# Designing a minibinder for a GIY-YIG domain

How does a small helical protein cover a patch of leucine and valine bordered by glutamates and lysines? It must shield the oily side chains from water while leaving charged groups and backbone atoms with suitable partners. That is the problem posed by this site on a GIY-YIG domain-containing protein from the Patescibacteria group.

Target sequence: MHYVYVLKSLKDNGLYIGKTNNIERRLEEHNSGHTPSLKGRRPLVLLEKIECKDEKEAIKFELEYKKGYKREEIKRKYGLI

Starting binder, 73 residues: NASERREVEETLEELRRAVREGRISPQDLRLIRINVKNLSRKFVREVLRYYIKKYRKDPDVRRLLRRALRIAQ

This is the structural model for those sequences.
Amino acid sequence: MHYVYVLKSLKDNGLYIGKTNNIERRLEEHNSGHTPSLKGRRPLVLLEKIECKDEKEAIKFELEYKKGYKREEIKRKYGLI
Amino acid sequence: NASERREVEETLEELRRAVREGRISPQDLRLIRINVKNLSRKFVREVLRYYIKKYRKDPDVRRLLRRALRIAQ
Repeated sequence: MHYVYVLKSLKDNGLYIGKTNNIERRLEEHNSGHTPSLKGRRPLVLLEKIECKDEKEAIKFELEYKKGYKREEIKRKYGLI
Repeated sequence: NASERREVEETLEELRRAVREGRISPQDLRLIRINVKNLSRKFVREVLRYYIKKYRKDPDVRRLLRRALRIAQ
């Protein structure tokens, strides 16, 4: 099972988008400081997860969710702006 | 069990009332609920501890969040 996930940094209020087959393990890696680009942005919390049928679909959603207009849409959806 | 289920329902209702009273933001409650629904108890506790600190100056909101933290264990 593949997931695209959207996180919020509680430190900077910014978003992070990724894909994984194990959300709990991935978030543990991020929040334990084992993801260098995110180490200074901890803690990271889940805003959304999207279940994908395969990796091709996950890549498609990840690319879409990394676009600027999509990031603003998500921020409005969850009241961050 | 029935006691825990009742306690969860009471906590949710009090949190919704606090939102209606403007004492906790609806966005913060939504974020708490999303993480409670989707993540392990370990991460839910981290989220709740963050909001307990954020709302530390409102004893009633803090008490409700601490109750939610206990239920999430």

Every structure and binding outcome here is computed, with nothing measured in the laboratory. Each variant makes replacements in the binder and is compared with the baseline, the best design so far.

## Variant 1: Met31 and Ile35

In the binder's second helix, Leu31 touches target Leu47, and Asn35 hydrogen-bonds to the backbone of target Leu46. What happens with methionine in place of Leu31 and isoleucine in place of Asn35?

Prediction: Binding weakens, and no reliable pose emerges. Isoleucine's side chain cannot form hydrogen bonds, which may contribute.

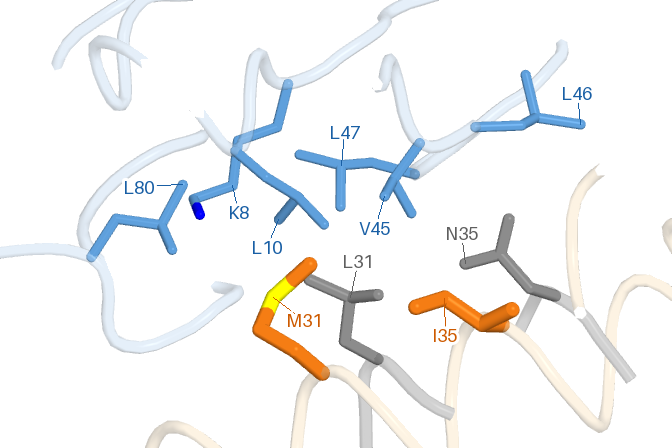
Met31 and Ile35 near target Leu46 and Leu47, with old side chains gray, new ones orange and target residues blue. Only one of the repeated predictions is pictured each time, with dashes for its possible hydrogen bonds; the discussion ignores those that don't recur across predictions.

## Variant 2: Phe39 and Arg50

Loop residue Leu39 meets target Leu27 and Leu46, while Tyr50, in the third helix, covers target Leu10. What about phenylalanine in place of Leu39 and arginine in place of Tyr50?

Prediction: The pair is predicted to diminish binding, leaving the binder's placement uncertain. The ring may crowd the loop, or arginine may suit a leucine neighbour poorly.

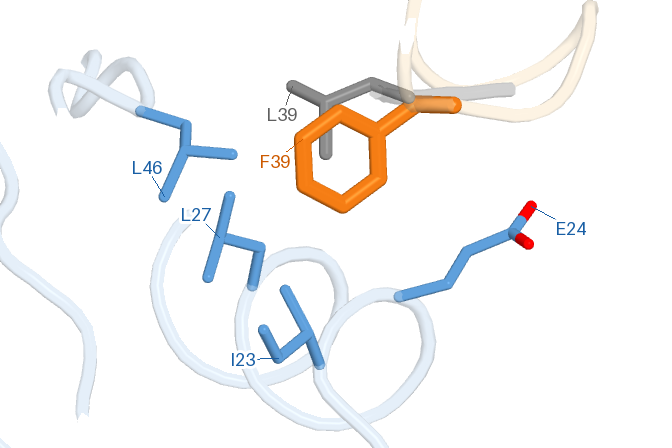
Phe39 with target Leu27 and Leu46.

## Variant 3: Arg27 and Ile35

Gln27, in the second helix, rests against target Gly79, and Asn35 bonds to the target backbone. Does arginine in place of Gln27 help, alongside isoleucine in place of Asn35?

Prediction: Weaker binding is expected, without a dependable pose. Both Ile35 variants lose ground, suggesting that the hydrogen bond matters, though neither isolates it.

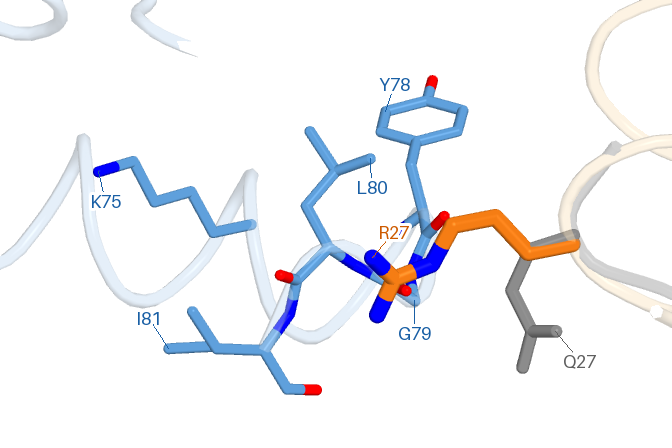
Arg27, overlaid on the earlier pose, near target Gly79 and Leu80.

## Variant 4: Phe42 and Arg47

In the third helix, Lys42 forms a salt bridge with target Glu28, and Val47 touches target Val45. What follows from phenylalanine in place of Lys42 and arginine in place of Val47?

Prediction: These replacements are predicted to weaken binding, and the pose is unresolved. Removing a charge pair and placing charge beside valine could each be costly.

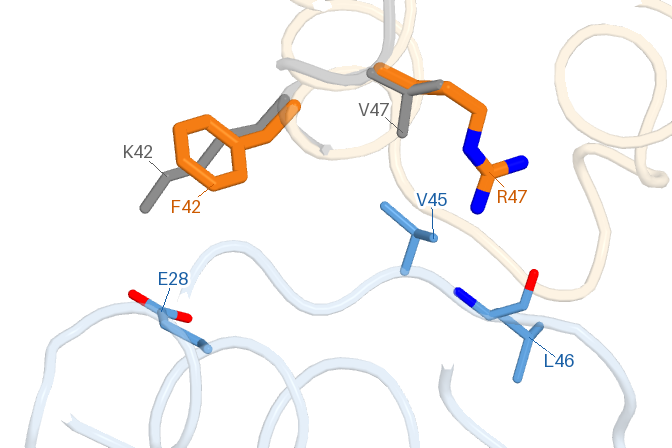
Phe42 and Arg47, overlaid on the earlier pose, near target Glu28 and Val45.

## Variant 5: Glu16 and Gln35

Arg16, in the first helix, has no lasting target contact, whereas Asn35 bonds to the backbone of target Leu46. How do glutamate in place of Arg16 and glutamine in place of Asn35 fare?

Prediction: They are predicted to strengthen binding greatly, and both enter the baseline. Gln35 keeps the backbone bond, perhaps at a more comfortable reach, although the charge reversal at 16 could also contribute. Leu31 gains target Lys8, Phe43 trades target Asn31 for Glu24, and Leu39 leaves target Leu27.

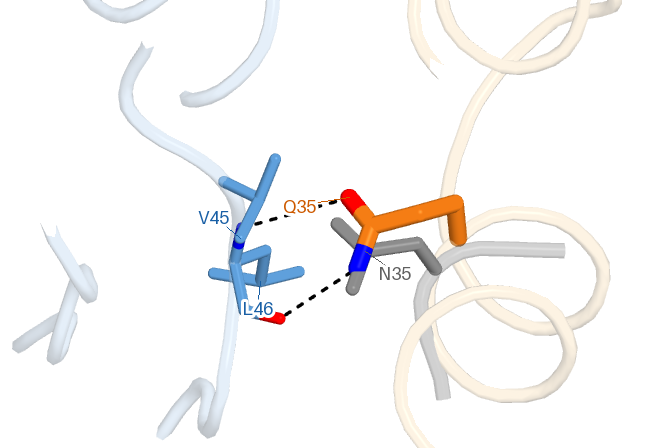
Gln35 beside target Val45 and Leu46.

## Variant 6: Leu27 and Val39

Gln27 touches target Gly79, and Leu39 now meets target Glu24 and Leu46. What do you expect from leucine in place of Gln27 and valine in place of Leu39?

Prediction: Modelled binding diminishes sharply. With no trustworthy pose, contacts cannot explain why.

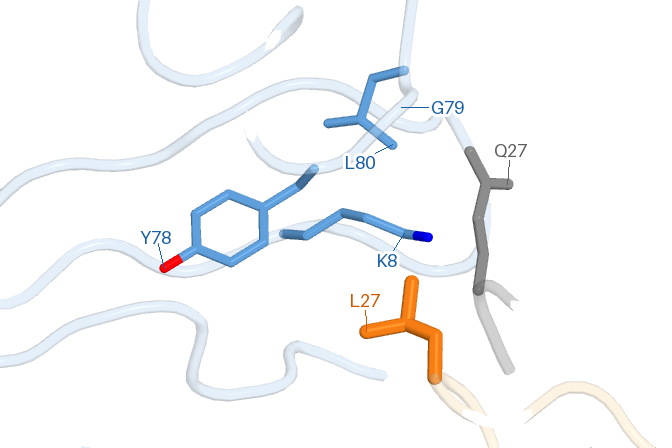
Binder Leu27 near target Gly79 and Leu80.

## Variant 7: Leu30 and Val34

In the second helix, Arg30 bonds to the backbone of target Lys77 and leans on target Tyr78; Ile34 touches target Leu47 and Tyr78. What about leucine in place of Arg30 and valine in place of Ile34?

Prediction: This variant is predicted to weaken binding. Leu30 retains target Tyr78 and Val34 meets target Leu46 and Leu47, so the missing backbone bond is a plausible cost.

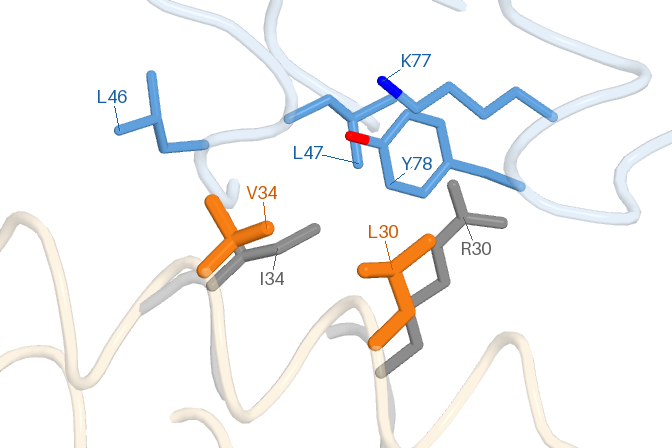
Leu30 and Val34 with target Leu46, Leu47, Lys77 and Tyr78.

## Variant 8: Ile30 and Lys34

Arg30 and Ile34 share target Tyr78. What changes with isoleucine in place of Arg30 and lysine in place of Ile34?

Prediction: Binding is expected to weaken greatly. Ile30 holds no stable contact, while Lys34 touches target Tyr78 but not Leu47. Losing arginine's contacts and bringing charge near leucines may both hurt.

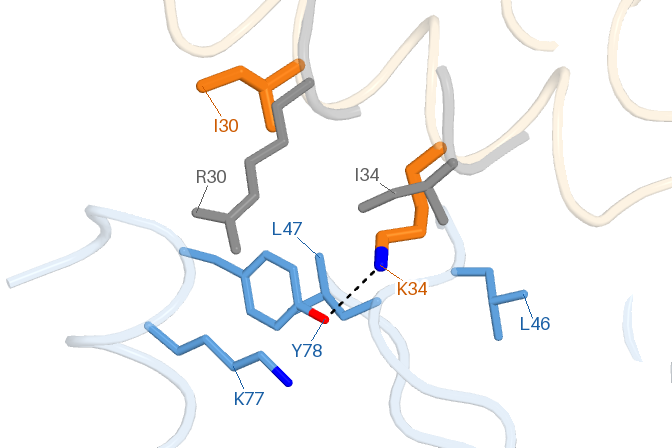
Ile30 and Lys34 with target Leu47, Lys77 and Tyr78.

## Variant 9: Phe30 and Asp35

Arg30 and Gln35 bond to the target backbone at Lys77 and Leu46, respectively. How does the binder respond to phenylalanine in place of Arg30 and aspartate in place of Gln35?

Prediction: Computed binding diminishes steeply, with no convincing pose. Neither new side chain ordinarily donates a hydrogen bond, which may explain the loss.

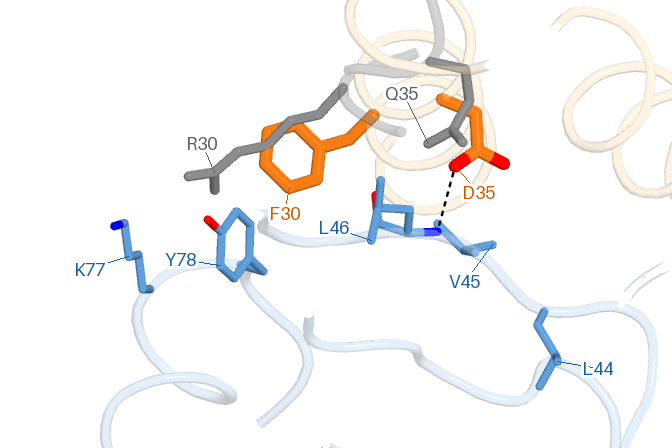
Phe30 and Asp35 with target Leu46, Lys77 and Tyr78.

## Variant 10: Leu27 and Thr43

Gln27 meets target Gly79, and Phe43, in the third helix, lies against target Glu24, Leu27 and Glu28. What follows from leucine in place of Gln27 and threonine in place of Phe43?

Prediction: The pair is predicted to boost binding and is carried forward. Binder Leu27 reaches target Leu80, Thr43 hydrogen-bonds to target Glu24, and Ile34 gains target Leu46. Leucine against leucine and a hydroxyl beside an acid both seem suitable, but neither can claim the credit alone.

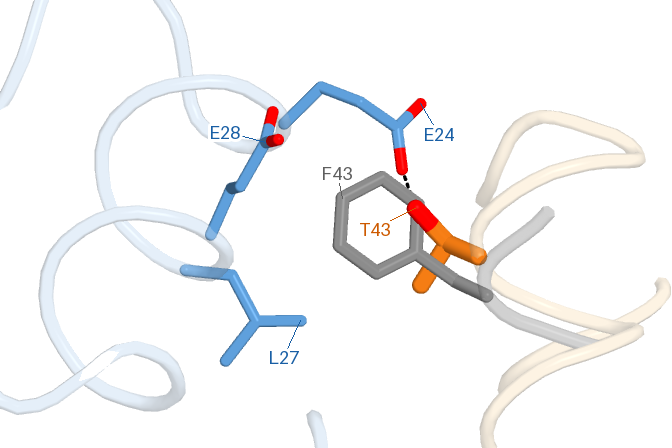
Thr43 with target Glu24, Leu27 and Glu28.

## Variant 11: Phe30 and Asn43

Arg30 engages target Lys77 and Tyr78, while Thr43 bonds to target Glu24. Is anything gained from phenylalanine in place of Arg30 and asparagine in place of Thr43?

Prediction: Binding weakens in the model. Asn43 bonds to both the side chain and backbone of target Glu24, but Phe30 keeps only target Tyr78. The loss at 30 may outweigh the additions at 43.

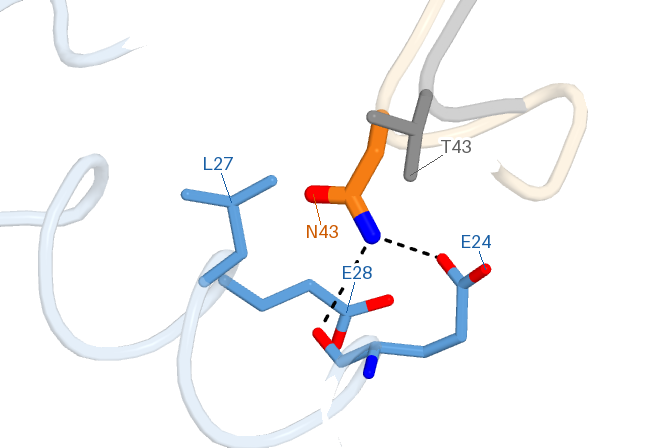
Asn43 with target Glu24 and Leu27.

## Variant 12: Trp30 and Glu38

Asn38, in the second helix, touches target Leu46 and Lys49; Arg30 holds target Lys77 and Tyr78. What about tryptophan in place of Arg30 and glutamate in place of Asn38?

Prediction: Together they are predicted to diminish binding greatly. Glu38 forms a salt bridge with target Lys49, yet Trp30 meets target Tyr78 without the backbone bond. Losing arginine is again the likely cost.

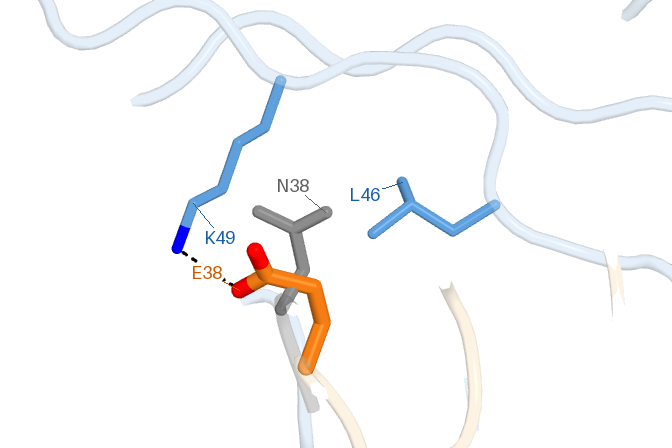
Glu38 with target Leu46 and Lys49.

## Variant 13: Val39 and Ile46

Leu39 touches target Glu24 and Leu46, while Glu46, in the third helix, has no regular target partner. What happens with valine in place of Leu39 and isoleucine in place of Glu46?

Prediction: Both join the baseline, as the pair is predicted to strengthen binding. Val39 keeps target Leu46, Ile46 reaches target Asn31, and Tyr51 gains target Leu10, although Ser40 stops bonding to target Glu24. Added packing, or less negative charge near the target's glutamates, may help. Leu27 and Val39, unfavorable together in variant 6, now coexist in the binder, so context appears to matter.

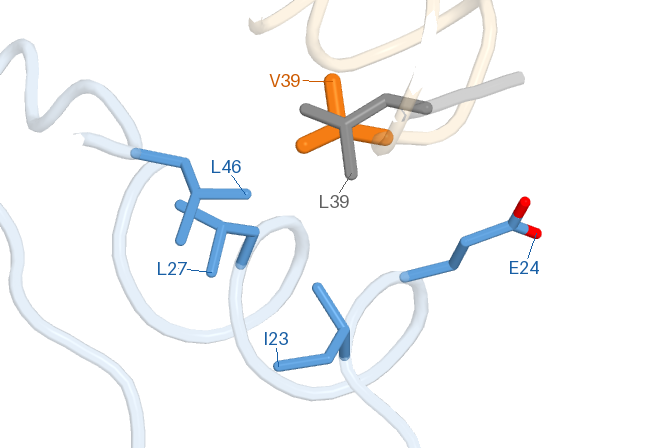
Val39 with target Glu24, Leu27 and Leu46.

## Variant 14: Glu38 and His50

Asn38 touches target Leu46 and hydrogen-bonds to target Lys49; Tyr50 covers target Leu10 and Pro43. How do glutamate in place of Asn38 and histidine in place of Tyr50 compare?

Prediction: Modelled binding is essentially unchanged, and the baseline stays. His50 preserves the ring contacts, and Glu38 forms a salt bridge with target Lys49, perhaps worth no more than the hydrogen bond it replaces.

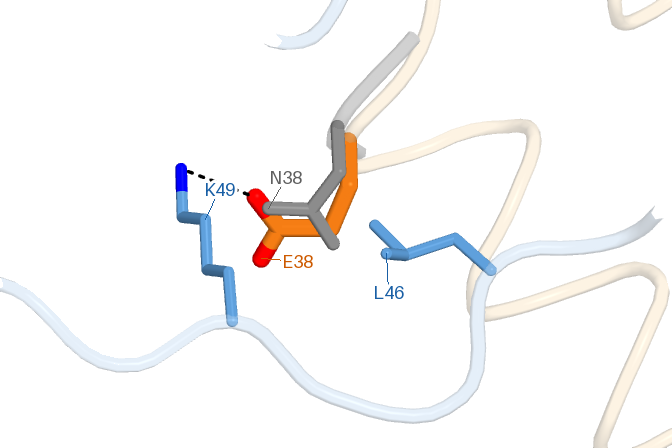
Glu38 beside target Leu46 and Lys49.

## Variant 15: Lys34 and Phe51

Ile34 rests on target Leu46, and Tyr51, in the third helix, on target Leu10. What comes of lysine in place of Ile34 and phenylalanine in place of Tyr51?

Prediction: Much weaker binding is expected. Phe51 keeps its contact, but Lys34 shifts to target Leu47, bonding to its backbone, and binder Leu27 loses target Leu80. The new bond probably cannot repay the lost hydrophobic packing.

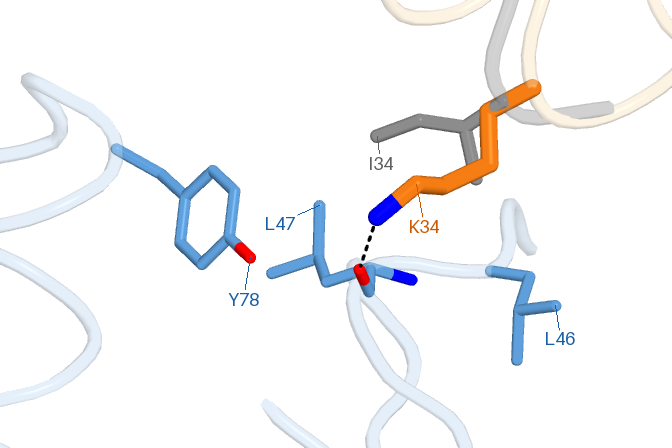
Lys34 with target Leu46, Leu47 and Tyr78.

## Variant 16: Met31 and Asn34

Leu31 now touches target Val45, and Ile34 target Leu46. What about methionine in place of Leu31 and asparagine in place of Ile34?

Prediction: These replacements are predicted to weaken binding sharply. Met31 moves to target Leu47 and Tyr78, Asn34 bonds to the backbone of target Leu46 and Leu47, and binder Leu27 leaves target Leu80. Again, polar bonds seem a poor exchange for packing at 34.

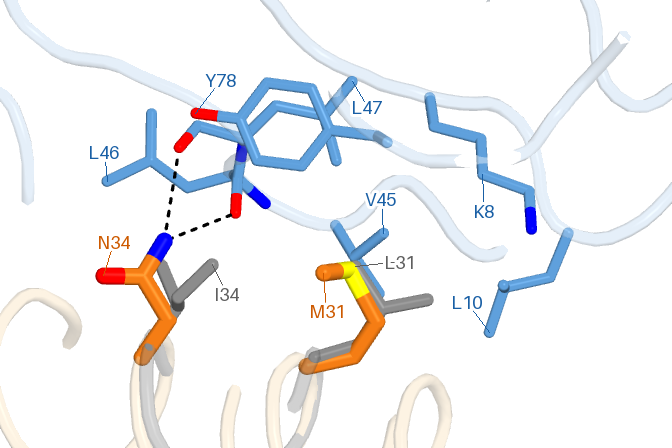
Met31 and Asn34 with target Val45, Leu46, Leu47 and Tyr78.

## Variant 17: Met24 and His50

Loop residue Ile24 has no persistent target contact, while Tyr50 covers target Leu10 and Pro43. What follows from methionine in place of Ile24 and histidine in place of Tyr50?

Prediction: Computed binding stays about level, and neither replacement is kept. Met24 finds no steady partner, and histidine's ring apparently serves much as tyrosine's does, touching the same residues.

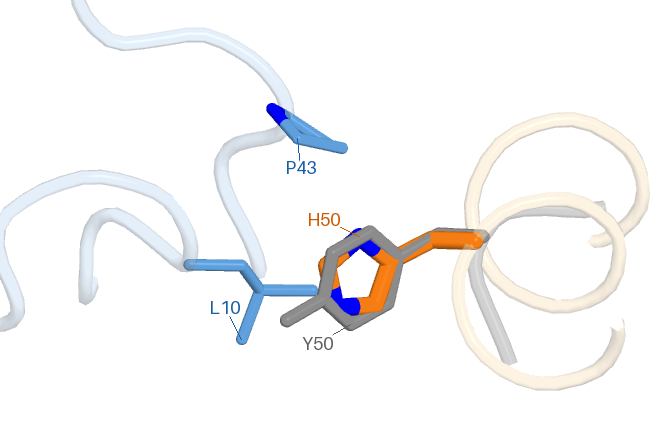
His50 with target Leu10 and Pro43.

## What this target asks of a binder

Variant 13 is the best design overall, predicted to bind far more strongly than the start. It carries Glu16, Leu27, Gln35, Val39, Thr43 and Ile46.

Final sequence: NASERREVEETLEELERAVREGRISPLDLRLIRIQVKNVSRKTVRIVLRYYIKKYRKDPDVRRLLRRALRIAQ

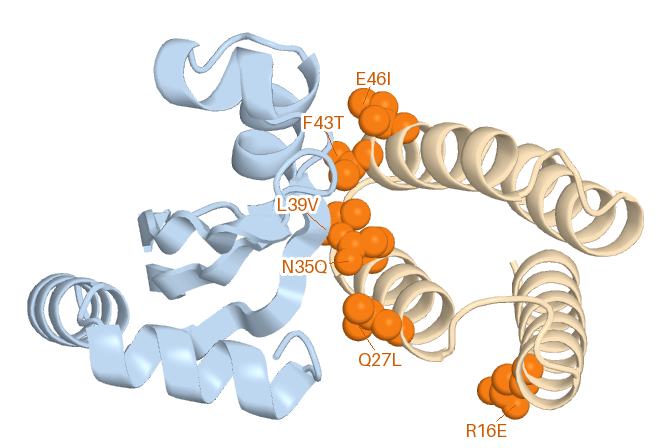
The final complex, target pale blue and binder pale orange, with replaced side chains as orange spheres.

Because replacements come in pairs, lessons about single positions remain inferences. The predictions favor hydrophobic side chains at binder positions 31, 34, 39 and 47 over target Val45 and Leu46, with glutamine at 35 bonding to the backbone there. Around this centre, they favor leucine at 27 against target Leu80, arginine at 30 against target Tyr78, isoleucine at 46 against target Asn31, and rings at 50 and 51 over target Leu10. The charged border suits threonine at 43 near the target's glutamates, and either asparagine or glutamate at 38 beside target Lys49.

The predictions argue against hydrophobic replacements for Arg30, lysine or asparagine at 34, and isoleucine or aspartate at 35. More tentatively, they disfavor arginine at 47 or 50. Above all, they discourage gaining a hydrogen bond or salt bridge at the expense of Ile34 or Arg30.